# A nanobody against a lambda phage pyridoxal phosphate dependent enzyme from Shewanella

Target sequence: MNKILMSVTNPNGFKLELLLKQLQEEVAEKTARVAHDKSELAEKVKSNNLQIIKLLSEAEALQVESFKLMAAKAPDTGPLGYPRIGK

Starting nanobody, numbered sequentially along the chain like the target: QVQLQESGGGLVQAGGSLRLSCAASGTIDLILTMGWYRQAPGKEREFVATIYLSGIAEYADSVKGRFTISRDNAKNTVYLQMNSLKPEDTAVYYCAVKAFTLSDPYGLRRYWGQGTQVTVSS

A model of the two together, with the target as the first chain:
Amino acid sequence: MNKILMSVTNPNGFKLELLLKQLQEEVAEKTARVAHDKSELAEKVKSNNLQIIKLLSEAEALQVESFKLMAAKAPDTGPLGYPRIGK
Amino acid sequence: QVQLQESGGGLVQAGGSLRLSCAASGTIDLILTMGWYRQAPGKEREFVATIYLSGIAEYADSVKGRFTISRDNAKNTVYLQMNSLKPEDTAVYYCAVKAFTLSDPYGLRRYWGQGTQVTVSS
């Protein structure tokens, strides 16, 4: 199976922050399909899905912050333009 | 069940500034995105700016560097600071939010404000 994320070996893959954003939308849409179901099990699943969306948004923010920090420290010299960590 | 209250529009001379506000209220479990669109007479509604739950913002090319979007999650409010205004910025500006409410049978929906007029004179 091919990798999903953009990298040197998968240059046409998804940028992590964009994938995380898309997942927030899809989990919200999935949760909306069962919004009417008031069973105890369904309410627990919906609650978990809301938490999943919040966690995905935090992950998105961290990825963007990492790119900003790397860009400020050292201009990218790699073939894909990603910031580099370390020397 | 989500209501949007817009404010801050008006008439301003070119080069001036305005700050738009939009407060979302009602039964809201999550606001995924908040943003602004605009529509000039005889034109289609166009994207201006959006801010995500993460705090990351995106802008239309025509407003980058001049407009700044921000959100206050405690107040469920989005702001648009518009600087260096030009006559081509003249439009009705609409607040838009994509919000999820567990009590709403449709769940995740986009809600629109009534619009506020921004007029930039030369």

All structures and binding outcomes here come from prediction rather than measurement.

## The binder's loops and the target's helices

Q: Weaker or stronger: the binder with L32W/S54N/Y106M?

A: Weaker, by prediction, so the starting sequence remains the working design. There, binder L32 rests against target E25, binder S54 hydrogen-bonds to target E60 beside S57 and A61, and binder Y106 grazes target A32. The variant cannot be placed reliably on the target, so its contacts are unknown and no single edit can be blamed.

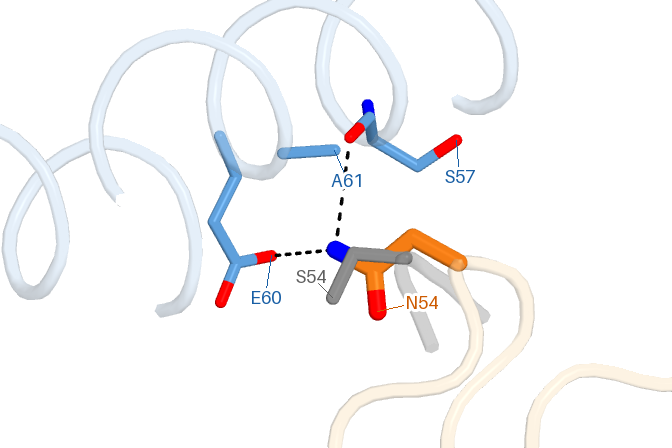
S54N near target S57, E60 and A61, with the old side chain gray, the new one orange and target residues blue. Dashes in these pictures mark polar contacts in a single prediction; some don't hold up in repeat predictions, and the text doesn't count them.

Q: Would you expect F100L to destabilise the binder–target complex?

A: No, the complex is likely much more stable, and this becomes the working design. In CDR3, F100 lies against target T31, A32 and L50, whereas leucine settles against A28 and A32. Binder L102 trades target K46 for T31 and A35, binder Y106 reaches A35, and binder L30 leaves target L50. A smaller hydrophobic side chain may let the loop sit closer to this alanine-rich stretch of helix.

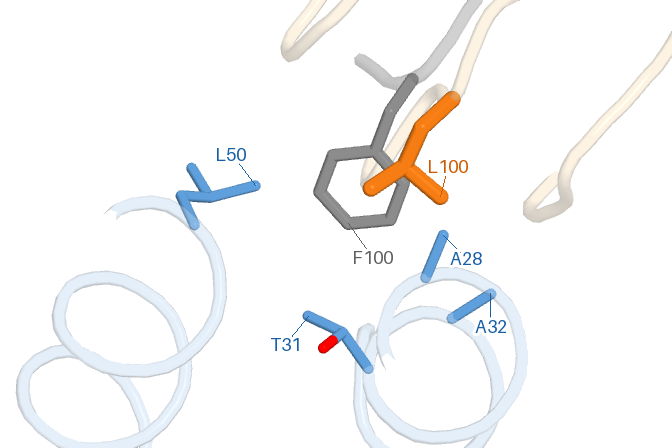
F100L with target A28, T31, A32 and L50.

Q: Does A57T weaken the predicted interaction between binder and target?

A: No, it is essentially unaffected, and the edit is not kept. Neither alanine nor threonine makes a lasting target contact from this CDR2 position, which probably explains why the added hydroxyl and methyl groups matter so little.

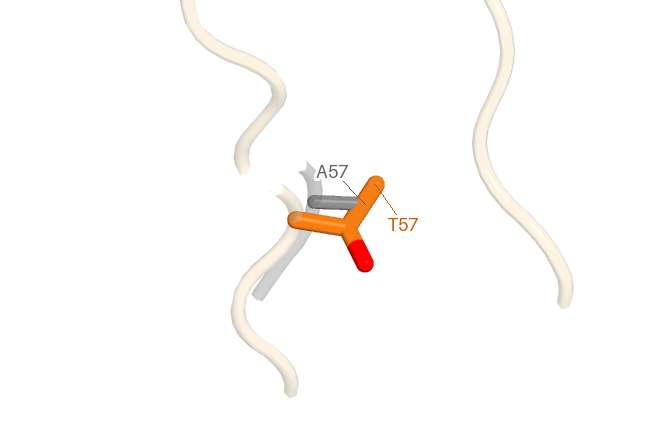
A57T, with no target residue near enough to draw.

Q: If L30H/L102D/L108Y were built, would it beat the working design at binding?

A: Probably not; it is predicted to fall far short. Binder L30 touches target I53, binder L102 meets target T31, A35 and L50, and binder L108 lies along target E25, A28 and E29. The variant has no dependable docking position. Replacing these leucines with more polar side chains plausibly costs hydrophobic packing, though their shares cannot be separated.

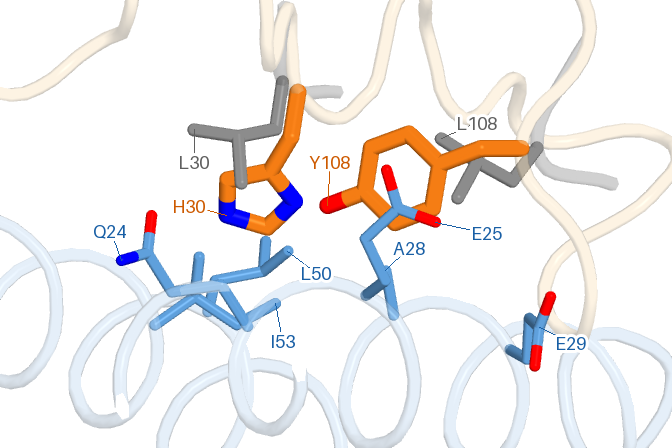
L108Y and L30H laid onto the earlier design's pose, with target Q24, E25, A28, E29, L50 and I53.

## CDR3 and its neighbours

Q: If we swap in L102Q, does the binder hold the target any differently?

A: Yes, its predicted hold loosens. Leucine covers target T31, A35 and L50, while glutamine only brushes K46. Binder D29 gains a salt bridge to target K46 and binder L100 reaches T31, but these apparently do not compensate. A polar amide seems a poor match for this mostly nonpolar patch.

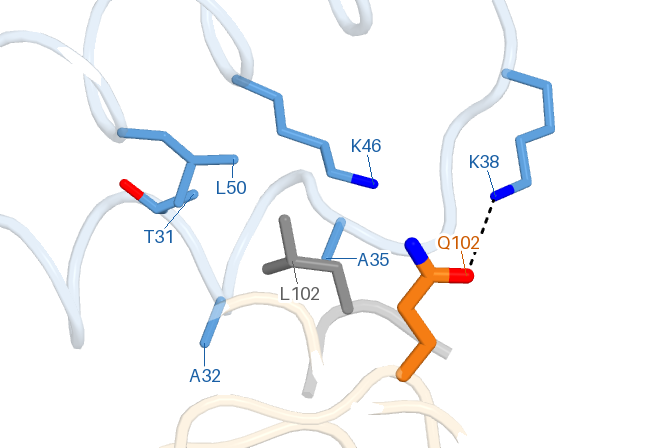
L102Q with target T31, A32, A35, K38, K46 and L50.

Q: Does S54F/K98R/Y106K lose or gain affinity relative to the working design?

A: It loses predicted affinity and is set aside. Binder F54 gives up serine's hydrogen bond to target E60 and leans on target K54 and E58. Binder K106 loses tyrosine's contacts with target A35 and H36, only skimming E25, A28 and E29. Binder R98 keeps lysine's salt bridge to target E25, adds a hydrogen bond to Q24 and touches K21.

The pose also shifts: binder Y52 moves from target K21 to a hydrogen bond with E60, and binder L32 moves from target E25 to I53. With so much changing, the loss cannot be assigned to one edit.

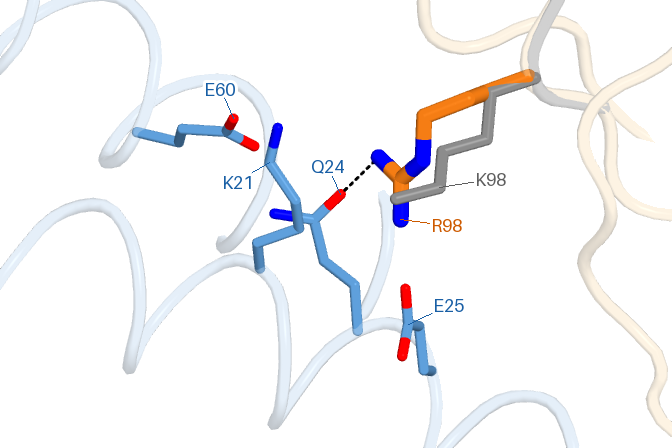
K98R with target K21, Q24, E25 and E60, the old binder laid onto the new pose.

Q: Weaker or stronger: the binder with L102Y?

A: Far weaker, as modelled. Tyrosine retains leucine's contacts with target T31, A35 and L50, and adds K46, including a hydrogen bond to its backbone. Binder L30 also regains target L50. These contacts do not explain the loss, though the large ring may be awkward to accommodate.

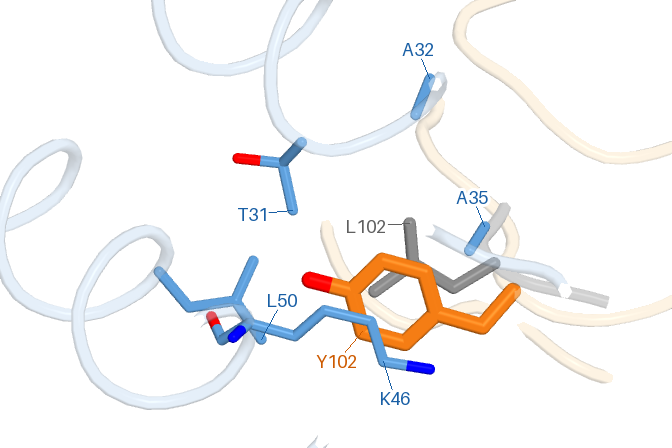
L102Y with target T31, A32, A35, K46 and L50.

Q: Would you expect E58D/K98R/G107P to destabilise the complex?

A: No, the complex is likely stabilised, and all three edits enter the working design alongside F100L. Binder E58 had no persistent contact, whereas D58 touches target V64. R98 again supplements the salt bridge to target E25 with a hydrogen bond to Q24 and contact with K21. Binder G107 only grazed target A32, but proline fits against A28, E29 and A32 and may stiffen CDR3.

The pose shifts, with binder Y52 leaving target K21 to hydrogen-bond with E60, and binder L32 leaving target E25 for I53 and S57. Both candidates carrying K98R show a similar shift, suggesting that arginine drives it. Their outcomes differ, however, and no edit can be credited alone for this gain.

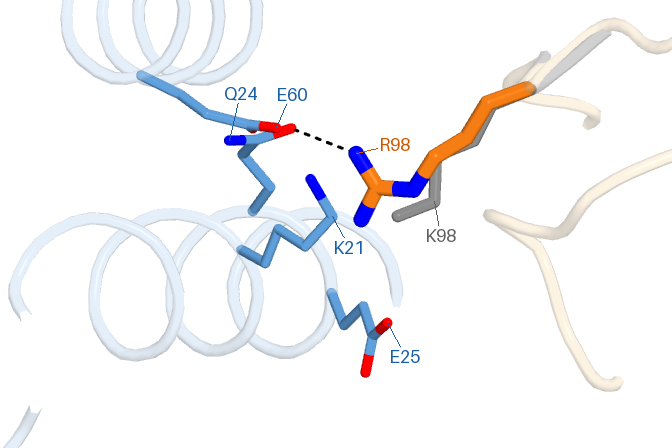
K98R, with the old binder superimposed on the new pose and target K21, Q24, E25 and E60 drawn.

## CDR2 and CDR3 along the two helices

Q: Does L53H weaken the interaction?

A: No, predicted binding is about the same, so the working design keeps leucine. Both side chains rest against target K54, and the histidine variant adds a backbone hydrogen bond to target E58. That bond brings no evident benefit, and this CDR2 position appears to tolerate either residue.

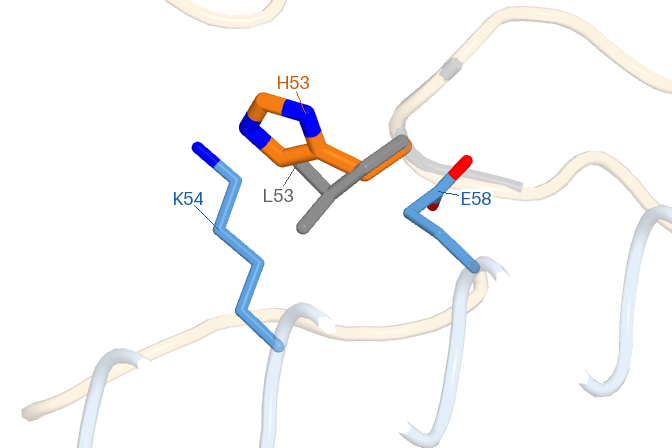
L53H with target K54 and E58.

Q: Assuming Y52W were built, would it outdo the working design?

A: Probably not; its computed binding falls short. Binder Y52 hydrogen-bonds to target E60 and nestles against E60, A61 and V64. Tryptophan instead contacts target K21 in a shifted pose, where binder L32 loses target I53 and S57 and reaches A28. The larger ring, lacking tyrosine's hydroxyl, seems unable to anchor CDR2 in the same way.

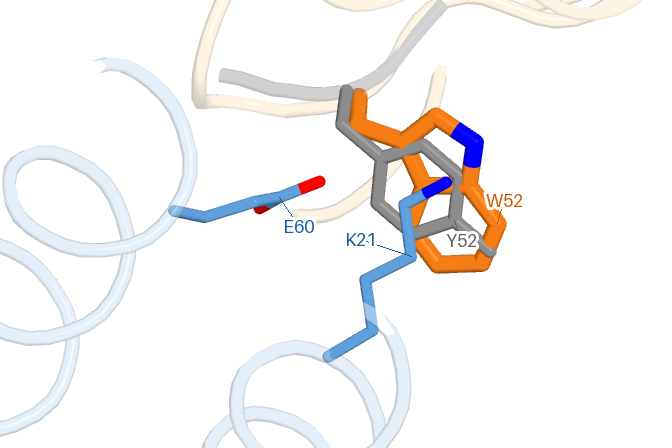
Y52W with target K21 and E60, the old binder laid onto the new pose.

Q: With L102P swapped in, does the binder's grip change?

A: Yes, it is expected to weaken. In the working design's current pose, binder L102 sits against target T31 and A32, while proline keeps no regular target contact. Proline is nonpolar too, but it probably lacks the reach, and it may also constrain the loop unfavorably here.

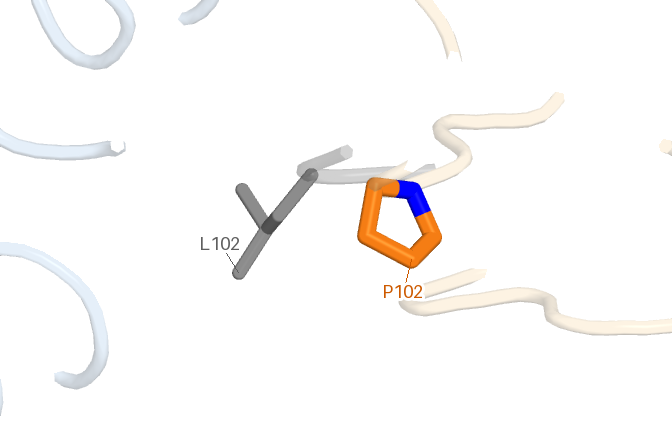
L102P, the old binder laid onto the new pose, with no target residue close enough to show.

Q: Could you tell me whether L30N/Y52L/L100F loses or gains affinity?

A: It loses a great deal of predicted affinity, and no trustworthy pose emerges. The edits replace binder L30, which touches target K54; binder Y52, which bonds to target E60; and binder L100, which meets target A28, L50 and I53. Phenylalanine at 100 already fared worse than leucine in the earlier pose, but any of the edits could contribute.

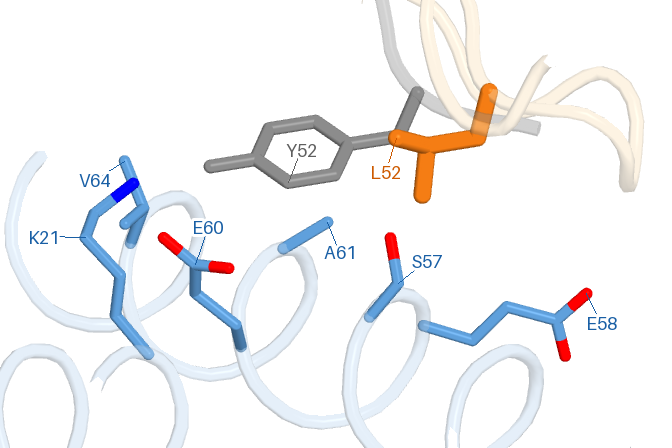
Y52L with target K21, S57, E58, E60, A61 and V64.

Q: Weaker or stronger: the binder with Y52L alone?

A: Much weaker, according to the prediction. Leucine keeps only target A61, giving up V64 and the hydrogen bond to E60. Binder I56 loses target A61 and L62, and binder A57 loses its backbone hydrogen bond to target K68, although binder D58 gains a salt bridge to that lysine. Tyrosine appears to position the surrounding loop, and removing it is enough for a large loss without the previous candidate's other edits.

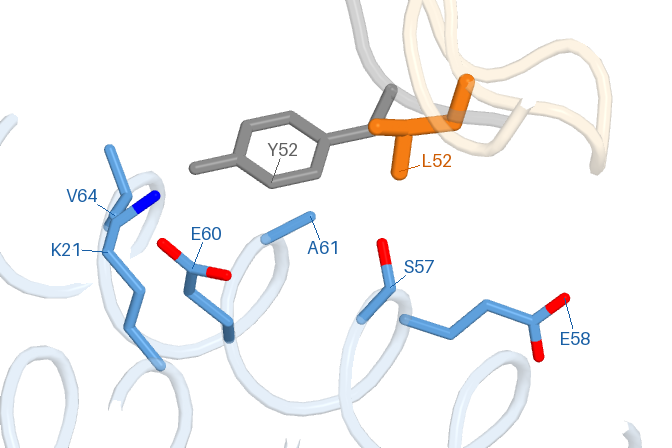
Y52L as a single edit, with target K21, S57, E58, E60, A61 and V64.

Q: Would you expect L100V to destabilise the complex?

A: No, it likely stabilises it, and V100 joins the working design. Binder L100 touches target A28, L50 and I53, while valine touches only I53, which binder L30 now reaches as well. Valine's own contacts do not explain the gain. As with F100L, shrinking this side chain may let the neighbouring residues settle more comfortably.

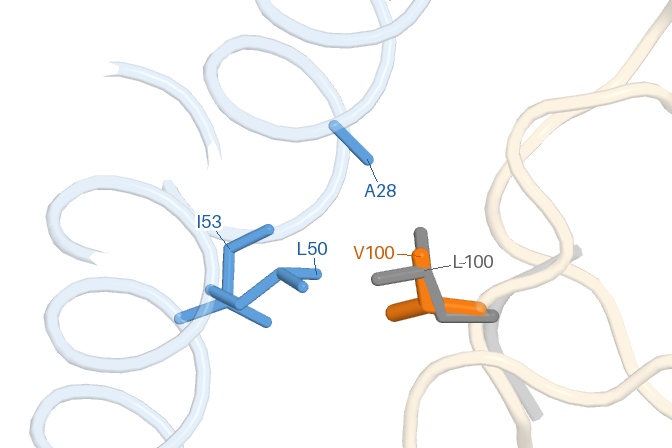
L100V with target A28, L50 and I53.

## CDR1, CDR2 and CDR3 across the interface

Q: Does D29S/Y52K/L53V weaken the interaction?

A: Yes, severely in the model. Binder S29 still touches target L50 and binder V53 still touches target K54, but binder K52 retains only target A61 and forms no salt bridge with E60. Binder S54 loses its backbone hydrogen bond to target E58, and binder I56 loses target L62 and E65. A salt bridge appears between binder D58 and target K68, as with Y52L. That resemblance makes the missing tyrosine the likeliest cause, although it is not isolated here.

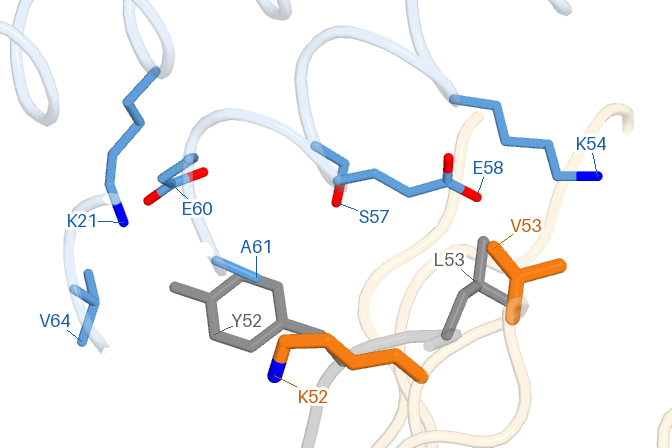
Y52K and L53V with target K21, K54, S57, E58, E60, A61 and V64.

Q: If Y52T/D58E/P107T were made, would it bind better than the working design?

A: Probably not; it is expected to trail far behind. Binder T52 touches target A61 but misses E60 and V64. Binder E58 gives up aspartate's contact with target V64 and just brushes K68. Binder T107 keeps target A28 but loses proline's contacts with E29 and A32. The backbone hydrogen bond from binder A57 to target K68 also goes. Both CDR2 and CDR3 lose contacts, so the cost may be shared.

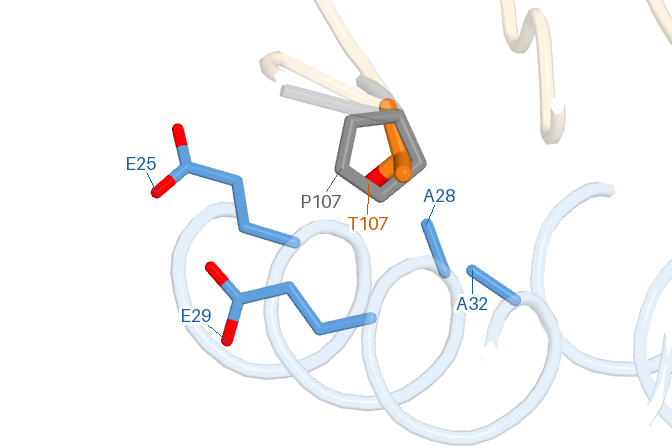
P107T with target E25, A28, E29 and A32.

Q: If we swap in L30I/L32V/L102D, is the binder's hold any different?

A: Yes, its predicted hold is far weaker, and the edits are dropped. In CDR1, I30 keeps target K54 but loses L50 and I53, and V32 keeps target S57 but loses I53. Binder D102 makes no sustained contact where leucine met target T31, A32, A35 and K46. Binder V100 also loses target I53, and binder P107 and L108 lose target A32 and A28, respectively. The hydrophobic packing seems to loosen as a whole, with no edit singled out.

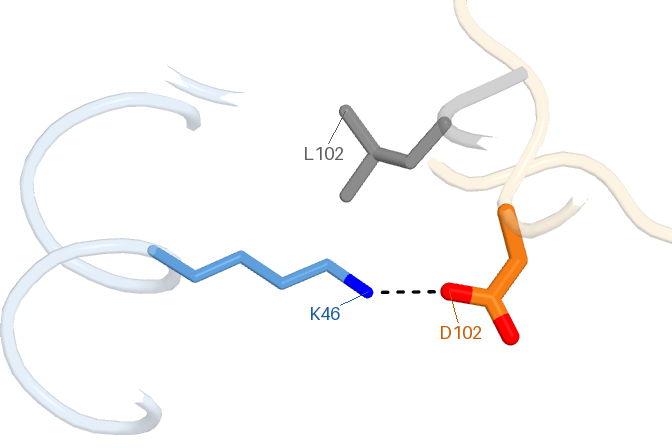
L102D with target K46, the old binder laid onto the new pose.

## The interface as a whole

The best design carries E58D/K98R/F100V/G107P. It is predicted to bind far better than the starting nanobody, with a confidently modelled interface.

Its sequence: QVQLQESGGGLVQAGGSLRLSCAASGTIDLILTMGWYRQAPGKEREFVATIYLSGIADYADSVKGRFTISRDNAKNTVYLQMNSLKPEDTAVYYCAVRAVTLSDPYPLRRYWGQGTQVTVSS

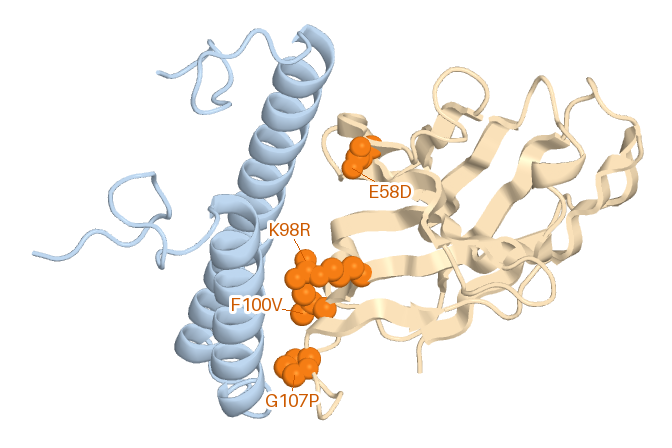
The final complex, with the target pale blue, the binder pale orange and side chains that differ from the start as orange spheres.

The predictions favor compact hydrophobic side chains over the target's nonpolar patches. At binder position 100, leucine improves on phenylalanine and valine improves on leucine, with valine resting against target I53. Leucine at binder 102, facing target T31, A32, A35 and K46, does better than glutamine, tyrosine or proline. Binder L30 and L32 flank target I53, and binder L108 lies along target Q24, E25 and A28. These leucines look worth keeping, though they were changed only in combinations.

In CDR2, the predictions favor tyrosine at 52, whose hydroxyl can bond to target E60 while its ring covers A61 and V64. Binder I56 extends the packing to target L62 and E65, and the loop's backbone bonds to target E58 and K68. Binder positions 53 and 57 each tolerate the one substitution tested alone. Arginine at binder 98 for target Q24 and E25, proline at 107 for target A28, E29 and A32, and aspartate at 58 beside target V64 are favored as a set.

The predictions argue against a bulky ring at binder 100 or 102, a polar or charged residue at 102, and any tested replacement for Y52. They also caution against judging an edit by a new hydrogen bond or salt bridge, since several candidates gain one and are still predicted to bind more weakly.